The target is a GDP-mannose pyrophosphatase from an unclassified member of the Planctomycetota, an enzyme that breaks down the sugar nucleotide GDP-mannose. The sequence shown may be one domain of it.

Target sequence: MAPKDGSFRVVASREVFRGRVFRVVNKDLSLSNGRRATWNVIEHPGACSIVARFEDGDVLLLRQLRPATGETLWEIPAGTLEKGESPLDTAKREIVEETGYRARRWKKLREFYTVPGFCNEYMHVFLATDLSPATAERDADEVIRAVRVPFARALRMIDRGEIRDAKTIVGLLALRE

The site mixes greasy and charged surface. Phe17, Phe22 and Phe118 supply aromatic rings, with Val16, Val24 and Ile42 on neighbouring strands. Around them lie charged residues, among them Arg14, Arg20, Glu71 and Glu121.

The binder is a minibinder of three helices. In the starting design, helix 1 lay along the phenylalanines: its His3, Met6 and Glu7 met target Phe17, Val10 and Ile11 met Phe22, and Arg14 paired with Glu121. Helix 3 placed Asp46 against target Arg14, Val50 against Val16 and Val24, and Phe53 against Asn40 and Ile42. Helix 2 and the loop before it touched the target only at the edge.

Starting binder: GAHDDMEELVILVREIHVAGSVTPGQYDRAMELFGRLEADPDLSDDQREVLDFLREEFEEQLS

The predicted pose of the binder on its target:
């Protein structure tokens, strides 16, 4: 009667809603105890974030006003995957859009679900190095939201509770040693 | 319309979940969206079930 692993199987899926960011699907499940259930699943296309590091060890952080907390938070650049984009393609686009820098070297650091209790949003964290300004006319120091921070200071900011954004903590700690 | 309202509501509830709290502005907007959607006679049973799920998730963040 029950599956060998004691879990569930999806027996049907129905798309209830499709937006630009989220897709909502109702999944009919067959549970290990023989019962049926329906789950309302909020699907997200995925996200990336970037630890951008200069030759001198500085990393780029954004000062982000977050209405939900009423605070300005320190965050690494991040963005949502667009249709047809790989996570790496998204990261390459987002670093330019949010910081004005491009990078020639890329490495995957971590990946994880951001809010698995609500949706399946999956975060891909990259290290970007060999940074240079994306355009000749843009002053990198004048990028609206990006601030260069020495890496050791960024780690101390985590320790002191000044950095409280999950993807930023994950990305910076992945580079530690 | 209802399509745009549903999309905005999903995004709003996700933001609230990430923050673990609800601002007065988010509350007012969420209540406006729920009010319009819950009153919409054209929602399917599946869509209404999702709306109920979203309200439950939203209400869990109100404490």
């Amino acid at each position: 009667m029950a599956p060998k692993d004691g879990s569930f199987r999806v027996v049907a899926s129905r798309e209830v809603f499709r937006g630009r960011v989220f897709r909502v699907v109702n999944k009919d499940l067959s549970l290990s105890n023989g019962r049926r259930a329906t789950w309302n699943v909020i699907e997200h296309p995925g996200a990336c974030s970037i630890v951008a590091r200069f030759e001198d060890g500085d990393v780029l952080l954004l000062r982000q006003l977050r209405p939900a907390t009423g605070e300005t938070l320190w965050e690494i650049p991040a963005g949502t995957l667009e249709k047809g984009e790989s996570p790496l393609d998204t990261a390459k686009r987002e670093i330019v859009e949010e910081t004005g820098y491009r990078a020639r070297r890329w490495k995957k650091l971590r990946e994880f679900y951001t809010v698995p209790g609500f949706c399946n949003e999956y975060m891909h964290v990259f290290l970007a190095t060999d940074l240079s300004p994306a355009t000749a006319e843009r002053d990198a120091d004048e990028v609206i939201r990006a601030v260069r921070v020495p890496f050791a200071r960024a780690l101390r900011m985590i320790d002191r509770g000044e950095i409280r954004d999950a993807k930023t903590i994950v990305g910076l700690l992945a580079l530690r040693e | 319309g209802a399509h745009d309202d549903m999309e905005e509501l999903v995004i709003l509830v996700r933001e609230i979940h990430v923050a673990g709290s609800v601002t007065p502005g988010q509350y007012d907007r969420a209540m406006e969206l729920f009010g319009r959607l819950e009153a919409d006679p054209d929602l399917s049973d599946d869509q209404r079930e999702v709306l109920d799920f979203l309200r439950e998730e939203f209400e869990e963040q109100l404490s």

The structures and the binding effects described here were all computed, and none was measured, so whether any of these designs really binds is unknown. Each round tried its replacements on the baseline, meaning the best design so far.

The first round combined Asp46 to Glu with Leu54 to Glu, both in helix 3. Asp46 made a salt bridge with target Arg14, a hydrogen bond to Asn26 and contact with Val16, while Leu54 rested against Phe118. Once both were made, the binder was predicted to grip the target far more loosely than the baseline did, and the baseline stayed. The model settled on no reliable placement, so there were no new contacts to read. A charge in place of greasy Leu54, beside an aromatic ring, may have contributed, but the pair was not separated.

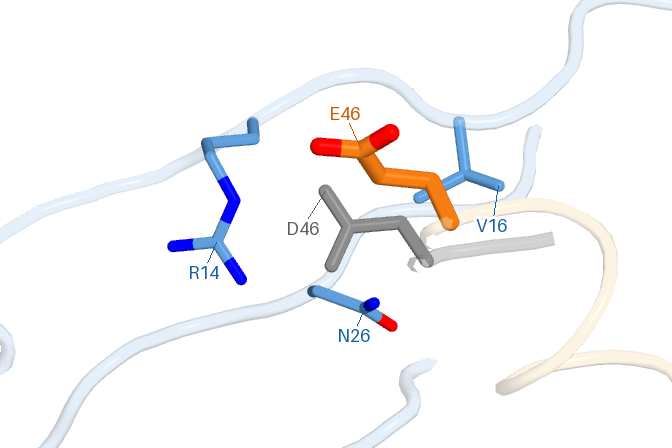
Asp46 to Glu, with the old side chain in gray, the new one in orange and target Arg14, Val16 and Asn26 in blue, the variant laid onto the earlier design's pose. The close-ups each come from a single predicted structure, whose polar contacts are dashed; the discussion ignores those that don't recur across predictions.

Next came His3 to Gln, near the start of helix 1. His3 lay against target Phe17 and hydrogen-bonded to the backbone of Arg18. Carrying Gln3, the modelled complex appeared about as stable as the baseline, which was kept. Gln3 preserved both contacts, and binder Glu49 gained a hydrogen bond to Asn26. Both side chains are polar and able to hydrogen-bond, which probably explains the small difference.

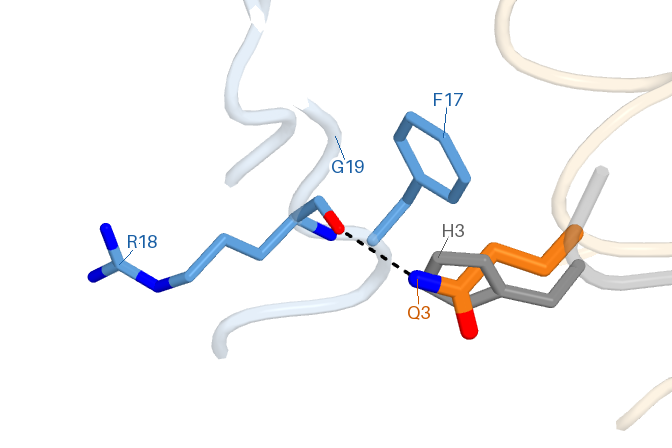
His3 to Gln beside target Phe17, Arg18 and Gly19.

The following round paired Thr23 to Gln, in the loop after helix 1, with Glu49 to Pro, close to the beginning of helix 3. Thr23 touched target Ala68, and Glu49 made only slight contact with Asn26, Thr38 and Asn40. Placed together in the baseline, they were predicted to leave binding about where it was, and neither was carried forward. Gln23 moved its contact to Thr69, Pro49 kept a slight touch on Asn40, and binder Gln47 lost Val16. The altered contacts were all peripheral, which fits the small effect.

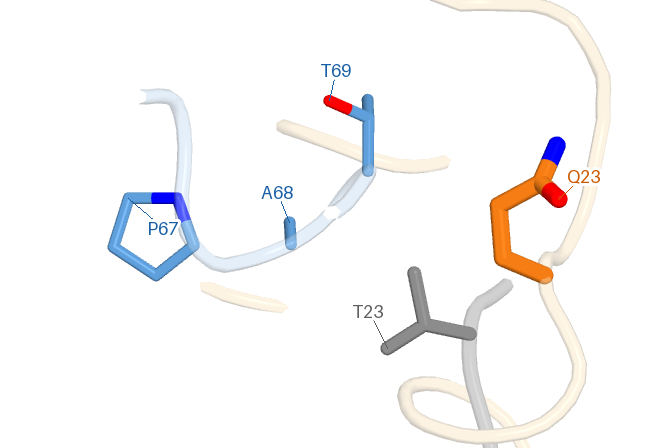
Thr23 to Gln near target Pro67, Ala68 and Thr69.

Glu49 to Gln and Phe53 to Tyr, both in helix 3, were then tried together. Glu49 still had only its slight contacts with Asn26, Thr38 and Asn40, and Phe53 lay against target Asn40 and Ile42. The takeaway for the pair was that predicted binding held roughly steady, and the baseline did not change. Both new residues kept the contacts of the old ones. Tyr retains the aromatic ring of Phe, a likely reason that the contact with Ile42 survived.

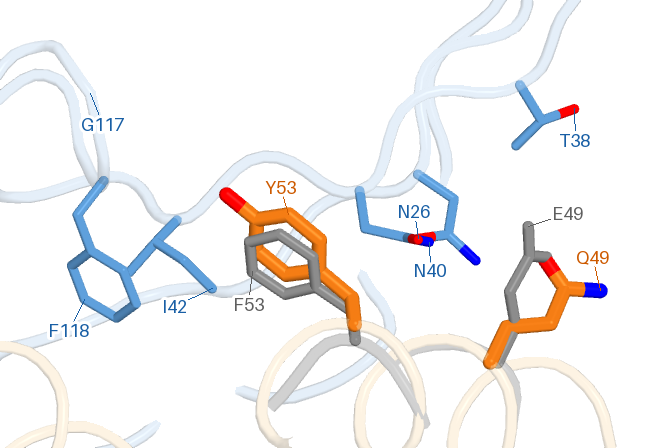
Phe53 to Tyr and Glu49 to Gln, with target Asn26, Thr38, Asn40, Ile42, Gly117 and Phe118.

Another round joined Val10 to Ala in helix 1 with Asp46 to Ser in helix 3. Val10 filled space against target Phe22 and Ile42, and Asp46 held its salt bridge with Arg14, its hydrogen bond to Asn26 and its contact with Val16. Bearing both substitutions, the binder was predicted to bind the target far less strongly, so the baseline stayed. Again no trustworthy pose emerged. Ala is smaller than Val and Ser carries no charge to pair with Arg14; either loss could have mattered, and this round could not tell them apart.

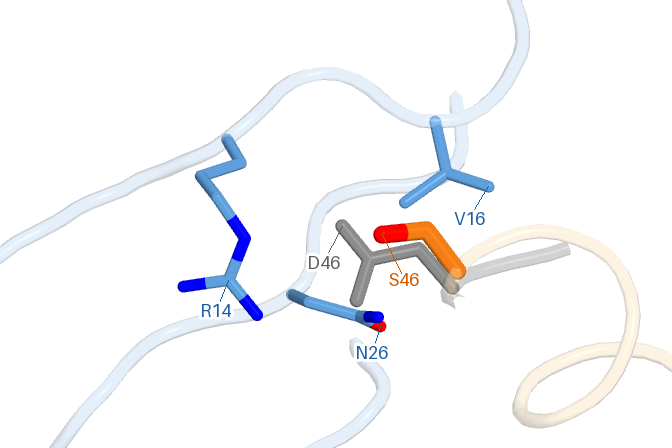
Asp46 to Ser near target Arg14, Val16 and Asn26, the variant laid onto the earlier design's pose.

Val10 to Ile was then combined with Glu57 to Gln, late in helix 3. Val10 touched target Phe22 and Ile42, and Glu57 lay against Phe118. Once the two were made, the binder was predicted to grip the target more tightly than the baseline did, and this version became the new baseline. Ile10 now met Phe17, Phe22 and Phe118, while Gln57 stayed on Phe118. Binder Gln47 and Val50 lost their contacts with Val16. The larger greasy side chain of Ile probably suited the aromatic patch, though the share owed to Gln57 is unknown.

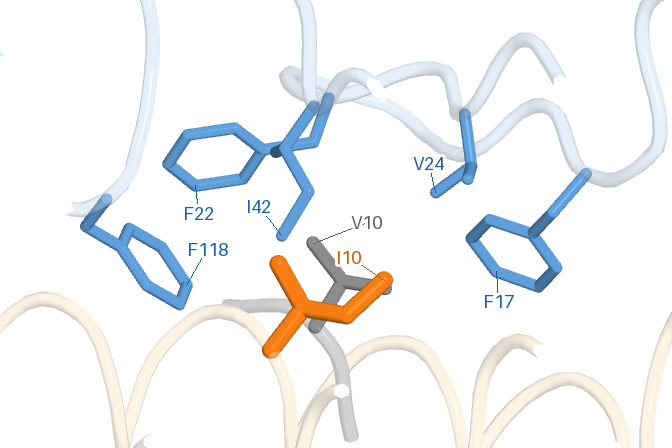
Val10 to Ile among target Phe17, Phe22, Val24, Ile42 and Phe118.

Val18 to Ala, at the end of helix 1, was made alone. Val18 packed against target Val115. Carrying Ala18, the modelled complex appeared more stable than the baseline, and the replacement was carried forward. Ala18 made only slight contact with Thr114, Val115 and Ala166, and binder Leu54 no longer reached Phe118. The contacts alone do not explain the gain; the smaller side chain may have relieved crowding there.

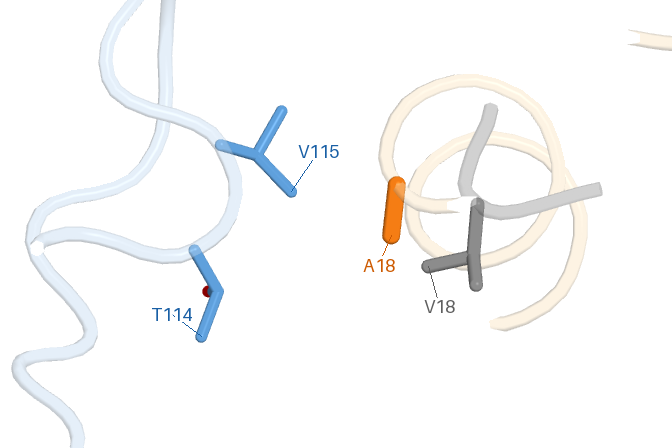
Val18 to Ala beside target Thr114 and Val115.

The next round put Leu12 to Lys together with His17 to Phe, both in helix 1. Leu12 had no steady contact with the target, whereas His17 packed against Val115 and Phe118. When placed in the baseline, the two were predicted to shift binding very unfavorably, and neither was kept. No dependable pose was found. Since Leu12 did not face the target, a charge there may have disturbed the binder's own packing, but the larger ring at 17 could equally be involved.

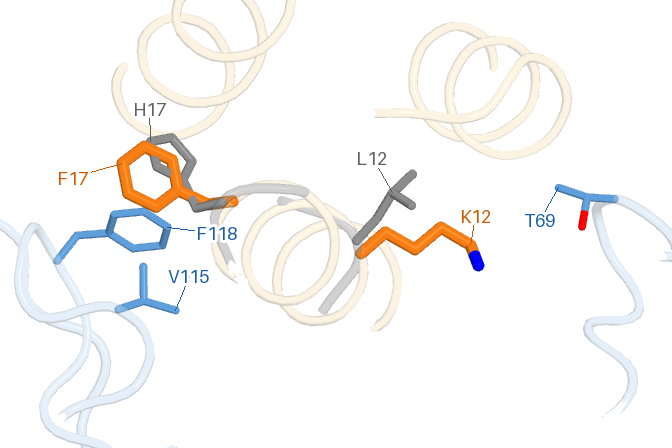
His17 to Phe and Leu12 to Lys, with target Thr69, Val115 and Phe118.

Asp46 to Leu was tested by itself. In this baseline Asp46 made a salt bridge with target Arg14 and packed against Val16. The takeaway was that predicted binding deteriorated greatly, and Asp46 stayed. Leu46 still touched Val16 but had no charge to offer Arg14. With no other replacement present, the lost salt bridge is the most likely reason.

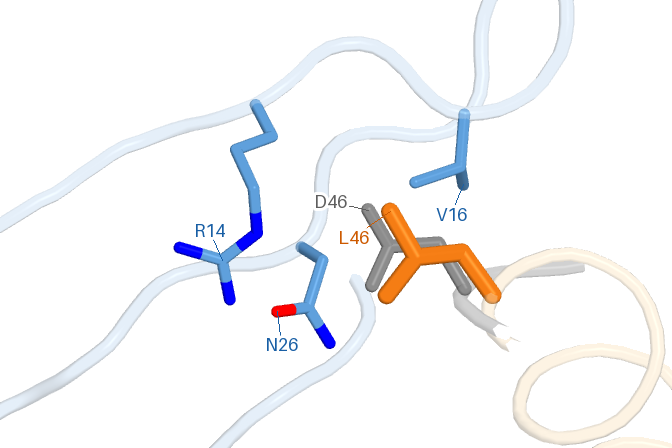
Asp46 to Leu near target Arg14, Val16 and Asn26.

Glu7 to Asp and Arg14 to Met, both in helix 1, went in together. Glu7 touched target Phe17, Gly19, Arg20 and Phe22 and hydrogen-bonded to the backbone of Arg20; binder Arg14 packed against Ile42 and paired with Glu121. Bearing both, the binder was predicted to bind the target more strongly, and it became the new baseline. Asp7 kept the backbone hydrogen bond and added a salt bridge with Arg20. Met14 gave up the pairing with Glu121 but lay against Ile42 and Cys119. Greasy Met probably suits those neighbours, though the gain cannot be divided between the two.

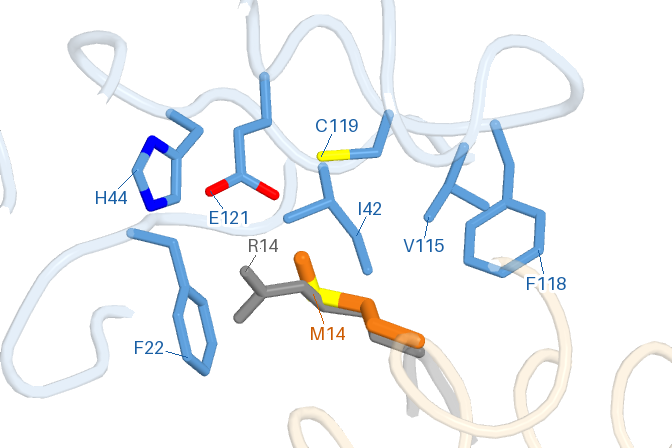
Arg14 to Met among target Phe22, Ile42, His44, Val115, Phe118, Cys119 and Glu121.

Asp46 to Ser returned, now with Phe53 to Tyr. Asp46 held target Arg14 and Val16, while Phe53 packed against Asn40, Ile42 and Phe118. Once these were made, the binder was predicted to grip the target far more loosely than the baseline did, which therefore stood. Ser46 kept Val16 but lost the salt bridge, and Tyr53 lost Phe118. Binder Val13 and Met14 gained contact with Phe118, and Met14 exchanged Ile42 for Phe22. The missing charge at 46 is the likelier cause, as Tyr53 had made little difference in an earlier baseline.

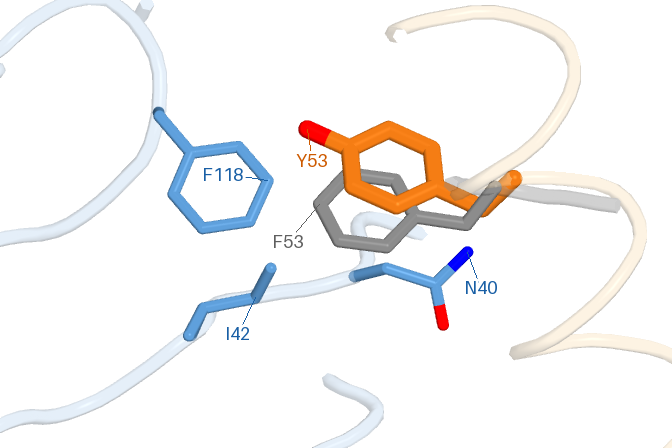
Phe53 to Tyr near target Asn40, Ile42 and Phe118.

Ile10 to Trp was joined with Asp46 to Arg. Ile10 packed against target Phe17 and Phe22, and Asp46 still paired with Arg14 and touched Val16. Carrying both, the modelled complex appeared far less stable than the baseline, and neither was adopted. It had no reliable pose. An arginine at 46 would set positive charge against positive Arg14, a probable source of trouble, but the bulk of Trp10 was not tested separately.

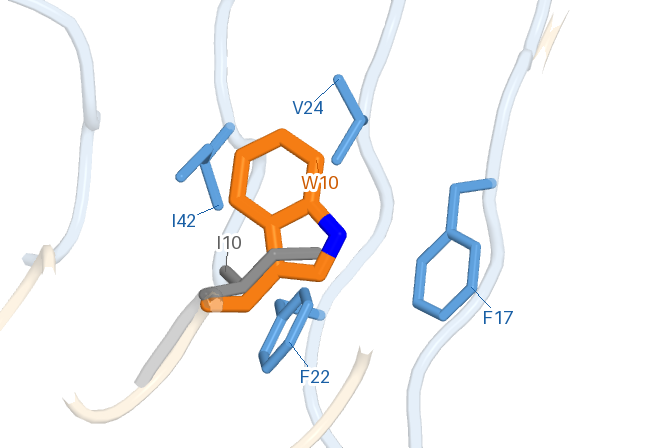
Ile10 to Trp near target Phe17, Phe22, Val24 and Ile42, the variant laid onto the earlier design's pose.

Thr23 to Ser came next, alone in the loop after helix 1. By now Thr23 hydrogen-bonded to target Glu71 and packed against it. Placed in the baseline, Ser23 was predicted to leave binding about where it was, and Thr23 was retained. Ser23 kept the hydrogen bond and lost the packing. Both side chains carry a hydroxyl, which probably accounts for the close result.

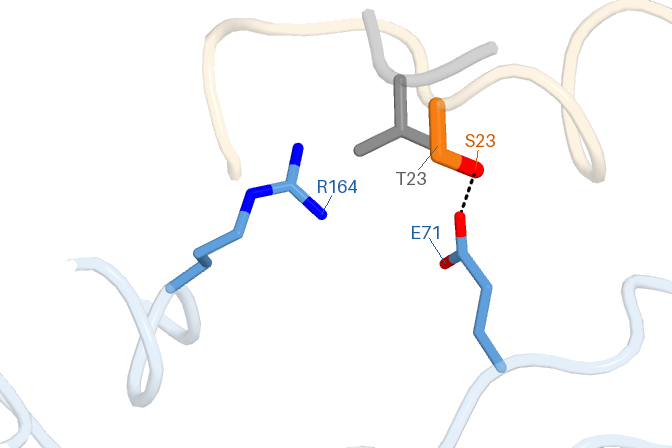
Thr23 to Ser near target Glu71 and Arg164.

Asp7 to Lys and Ala18 to Val, both in helix 1, were then combined. Asp7 made a salt bridge with target Arg20 and a hydrogen bond to its backbone, and Ala18 lightly touched Thr114, Val115 and Ala166. The takeaway for the pair was that predicted binding deteriorated greatly, and the baseline stayed. The model gave no dependable pose. Lys7 would bring positive charge towards Arg20, so it is the stronger suspect, although Val18 had also been the weaker choice when compared alone with Ala.

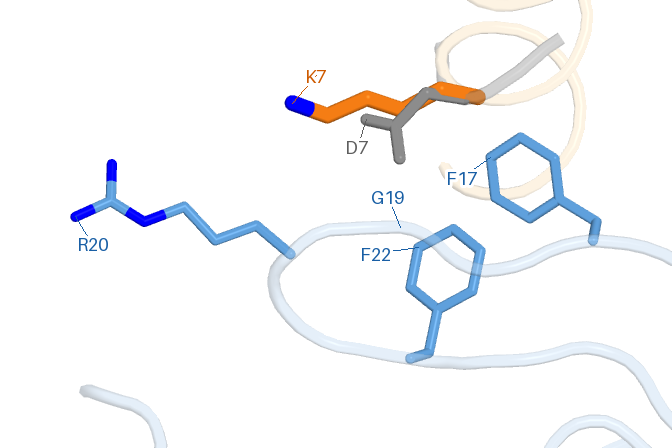
Asp7 to Lys near target Phe17, Gly19, Arg20 and Phe22.

Asp52 to Asn and Gln57 to Pro followed, both in helix 3. Asp52 had no steady contact with the target, while Gln57 lay against Phe118. Bearing both substitutions, the binder was predicted to bind the target far less strongly, and neither was kept. Pro57 lost Phe118, and elsewhere Thr23 lost Glu71 and Glu49 lost Arg14 and Asn26, although Gln47 gained a hydrogen bond to the backbone of Val16. Proline tends to disrupt a helix, which may explain such widespread losses, but Asn52 was not isolated.

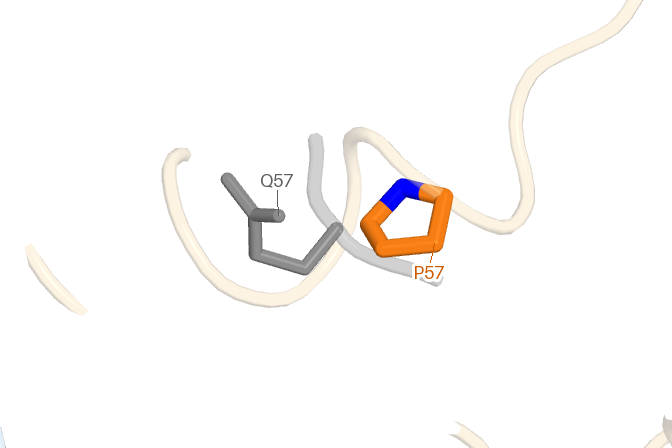
Gln57 to Pro, with the old binder laid onto the new pose and no target residue close enough to be drawn.

Ile10 to Thr was paired with Gln26 to Glu, in helix 2. Ile10 met target Phe17 and Phe22, and Gln26 only grazed Thr69 and Glu71. Once both were made, the binder was predicted to grip the target more tightly than the baseline did, and the pair was carried forward. Thr10 kept Phe22 but not Phe17. Glu26 added a slight touch on Arg164, while binder Asp7 gained Phe22 and Phe53 gained Val24. Opposite charges may favor Glu26 near Arg164, but the contacts do not settle which replacement helped.

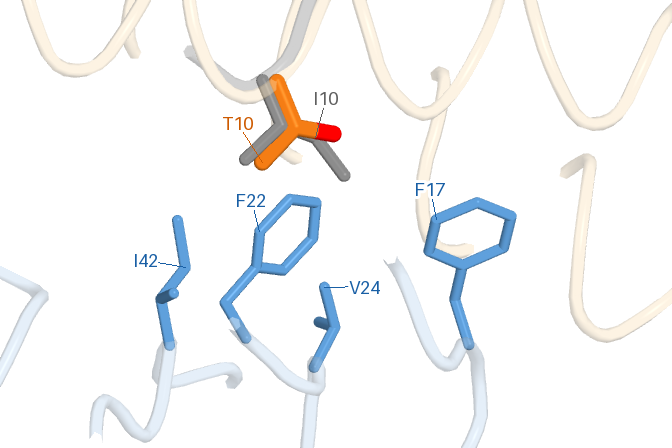
Ile10 to Thr near target Phe17, Phe22, Val24 and Ile42.

Asp7 to Glu was tried with Val50 to Glu, in helix 3. Asp7 touched target Phe17 and Phe22 and hydrogen-bonded to the backbone of Arg20, while Val50 packed against Val16 and Val24. Carrying both, the modelled complex appeared far less stable than the baseline, which remained in place. No reliable pose was found. A charged Glu50 against two valines is the likelier fault, since earlier baselines had carried Glu7, but the two were not separated.

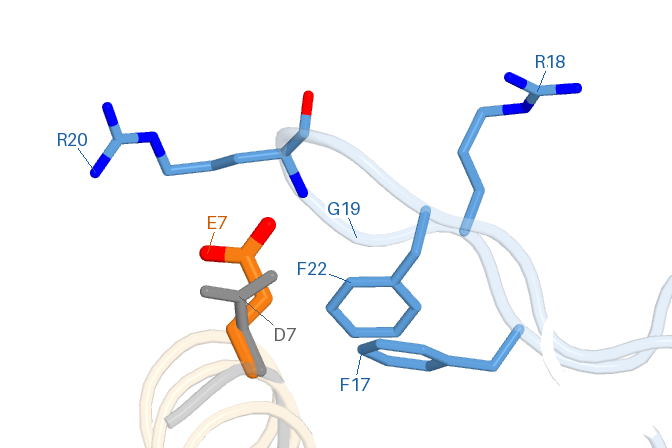
Asp7 to Glu near target Phe17, Arg18, Gly19, Arg20 and Phe22, the variant laid onto the earlier design's pose.

Thr23 to Ser was also tried with Glu56 to Gln, late in helix 3. Thr23 hydrogen-bonded to target Glu71 and packed against it; Glu56 had no steady contact. Placed in the baseline, the pair was predicted to leave binding about where it was, and it was not adopted. Ser23 again kept the hydrogen bond without the packing, and Gln56 remained clear of the target. A swap away from the interface would be expected to matter little.

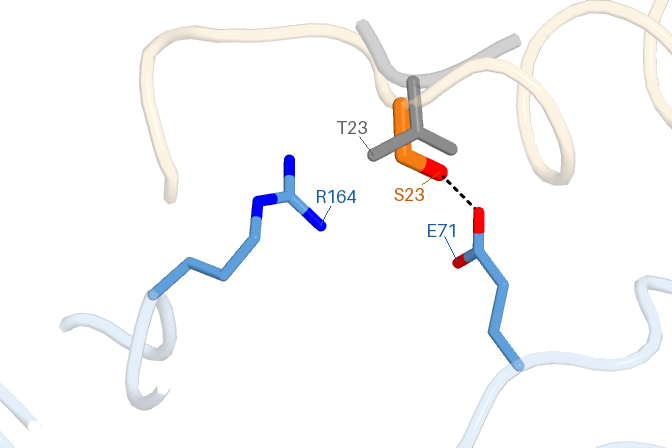
Thr23 to Ser near target Glu71 and Arg164.

The overall best was therefore the baseline set by Thr10 and Glu26, which also carried Asp7, Met14, Ala18 and Gln57. It was predicted to bind far better than the starting design, with a confidently modelled interface.

Final binder: GAHDDMDELTILVMEIHAAGSVTPGEYDRAMELFGRLEADPDLSDDQREVLDFLREQFEEQLS

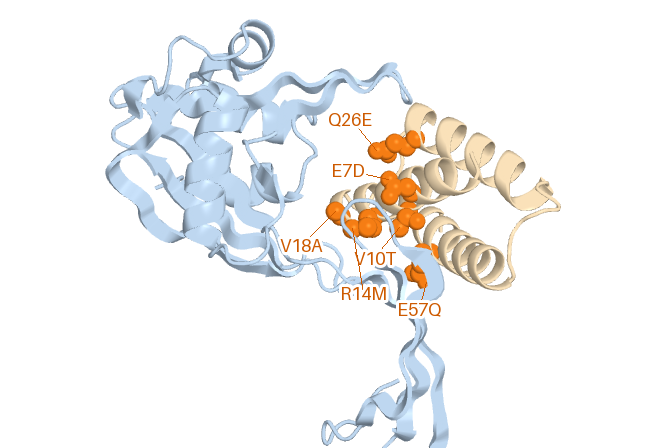
The whole final complex, with the target in pale blue, the binder in pale orange and the side chains that differ from the start as orange spheres.

What this target wants from a binder, as far as the predictions go, is a negative charge facing Arg14 and well-fitted greasy contacts around it. Position 46 gave the clearest lesson. Asp was favored there, and every replacement came out far worse; Leu, tested alone, showed that keeping Val16 did not make up for losing the salt bridge. The Glu, Ser and Arg versions agreed but always had company.

Along helix 1, the predictions favor a medium-sized side chain at position 10, facing Phe22: Val, Ile and Thr all appeared in successive baselines. Ala and Trp came out badly, but only alongside changes at Asp46, so they remain undecided. Position 7 favors an acid near Arg20, and Lys is best avoided, with some doubt because it was never tried alone. Met at 14 suits the greasy surface by Ile42, though it arrived with Asp7. At 18, small Ala was favored over Val in a direct comparison. His3 could give way to Gln at little predicted cost.

In helix 3, an aromatic residue at 53 serves Ile42, with Phe and Tyr close in one shared test. Val50 sits well against Val16 and Val24, and a charge there looks risky. Gln57 is compatible with Phe118, while proline at that point is best avoided; both cautions come from paired replacements. At the edge, position 23 needs little more than a small hydroxyl side chain near Glu71, and refinements there are expected to change little.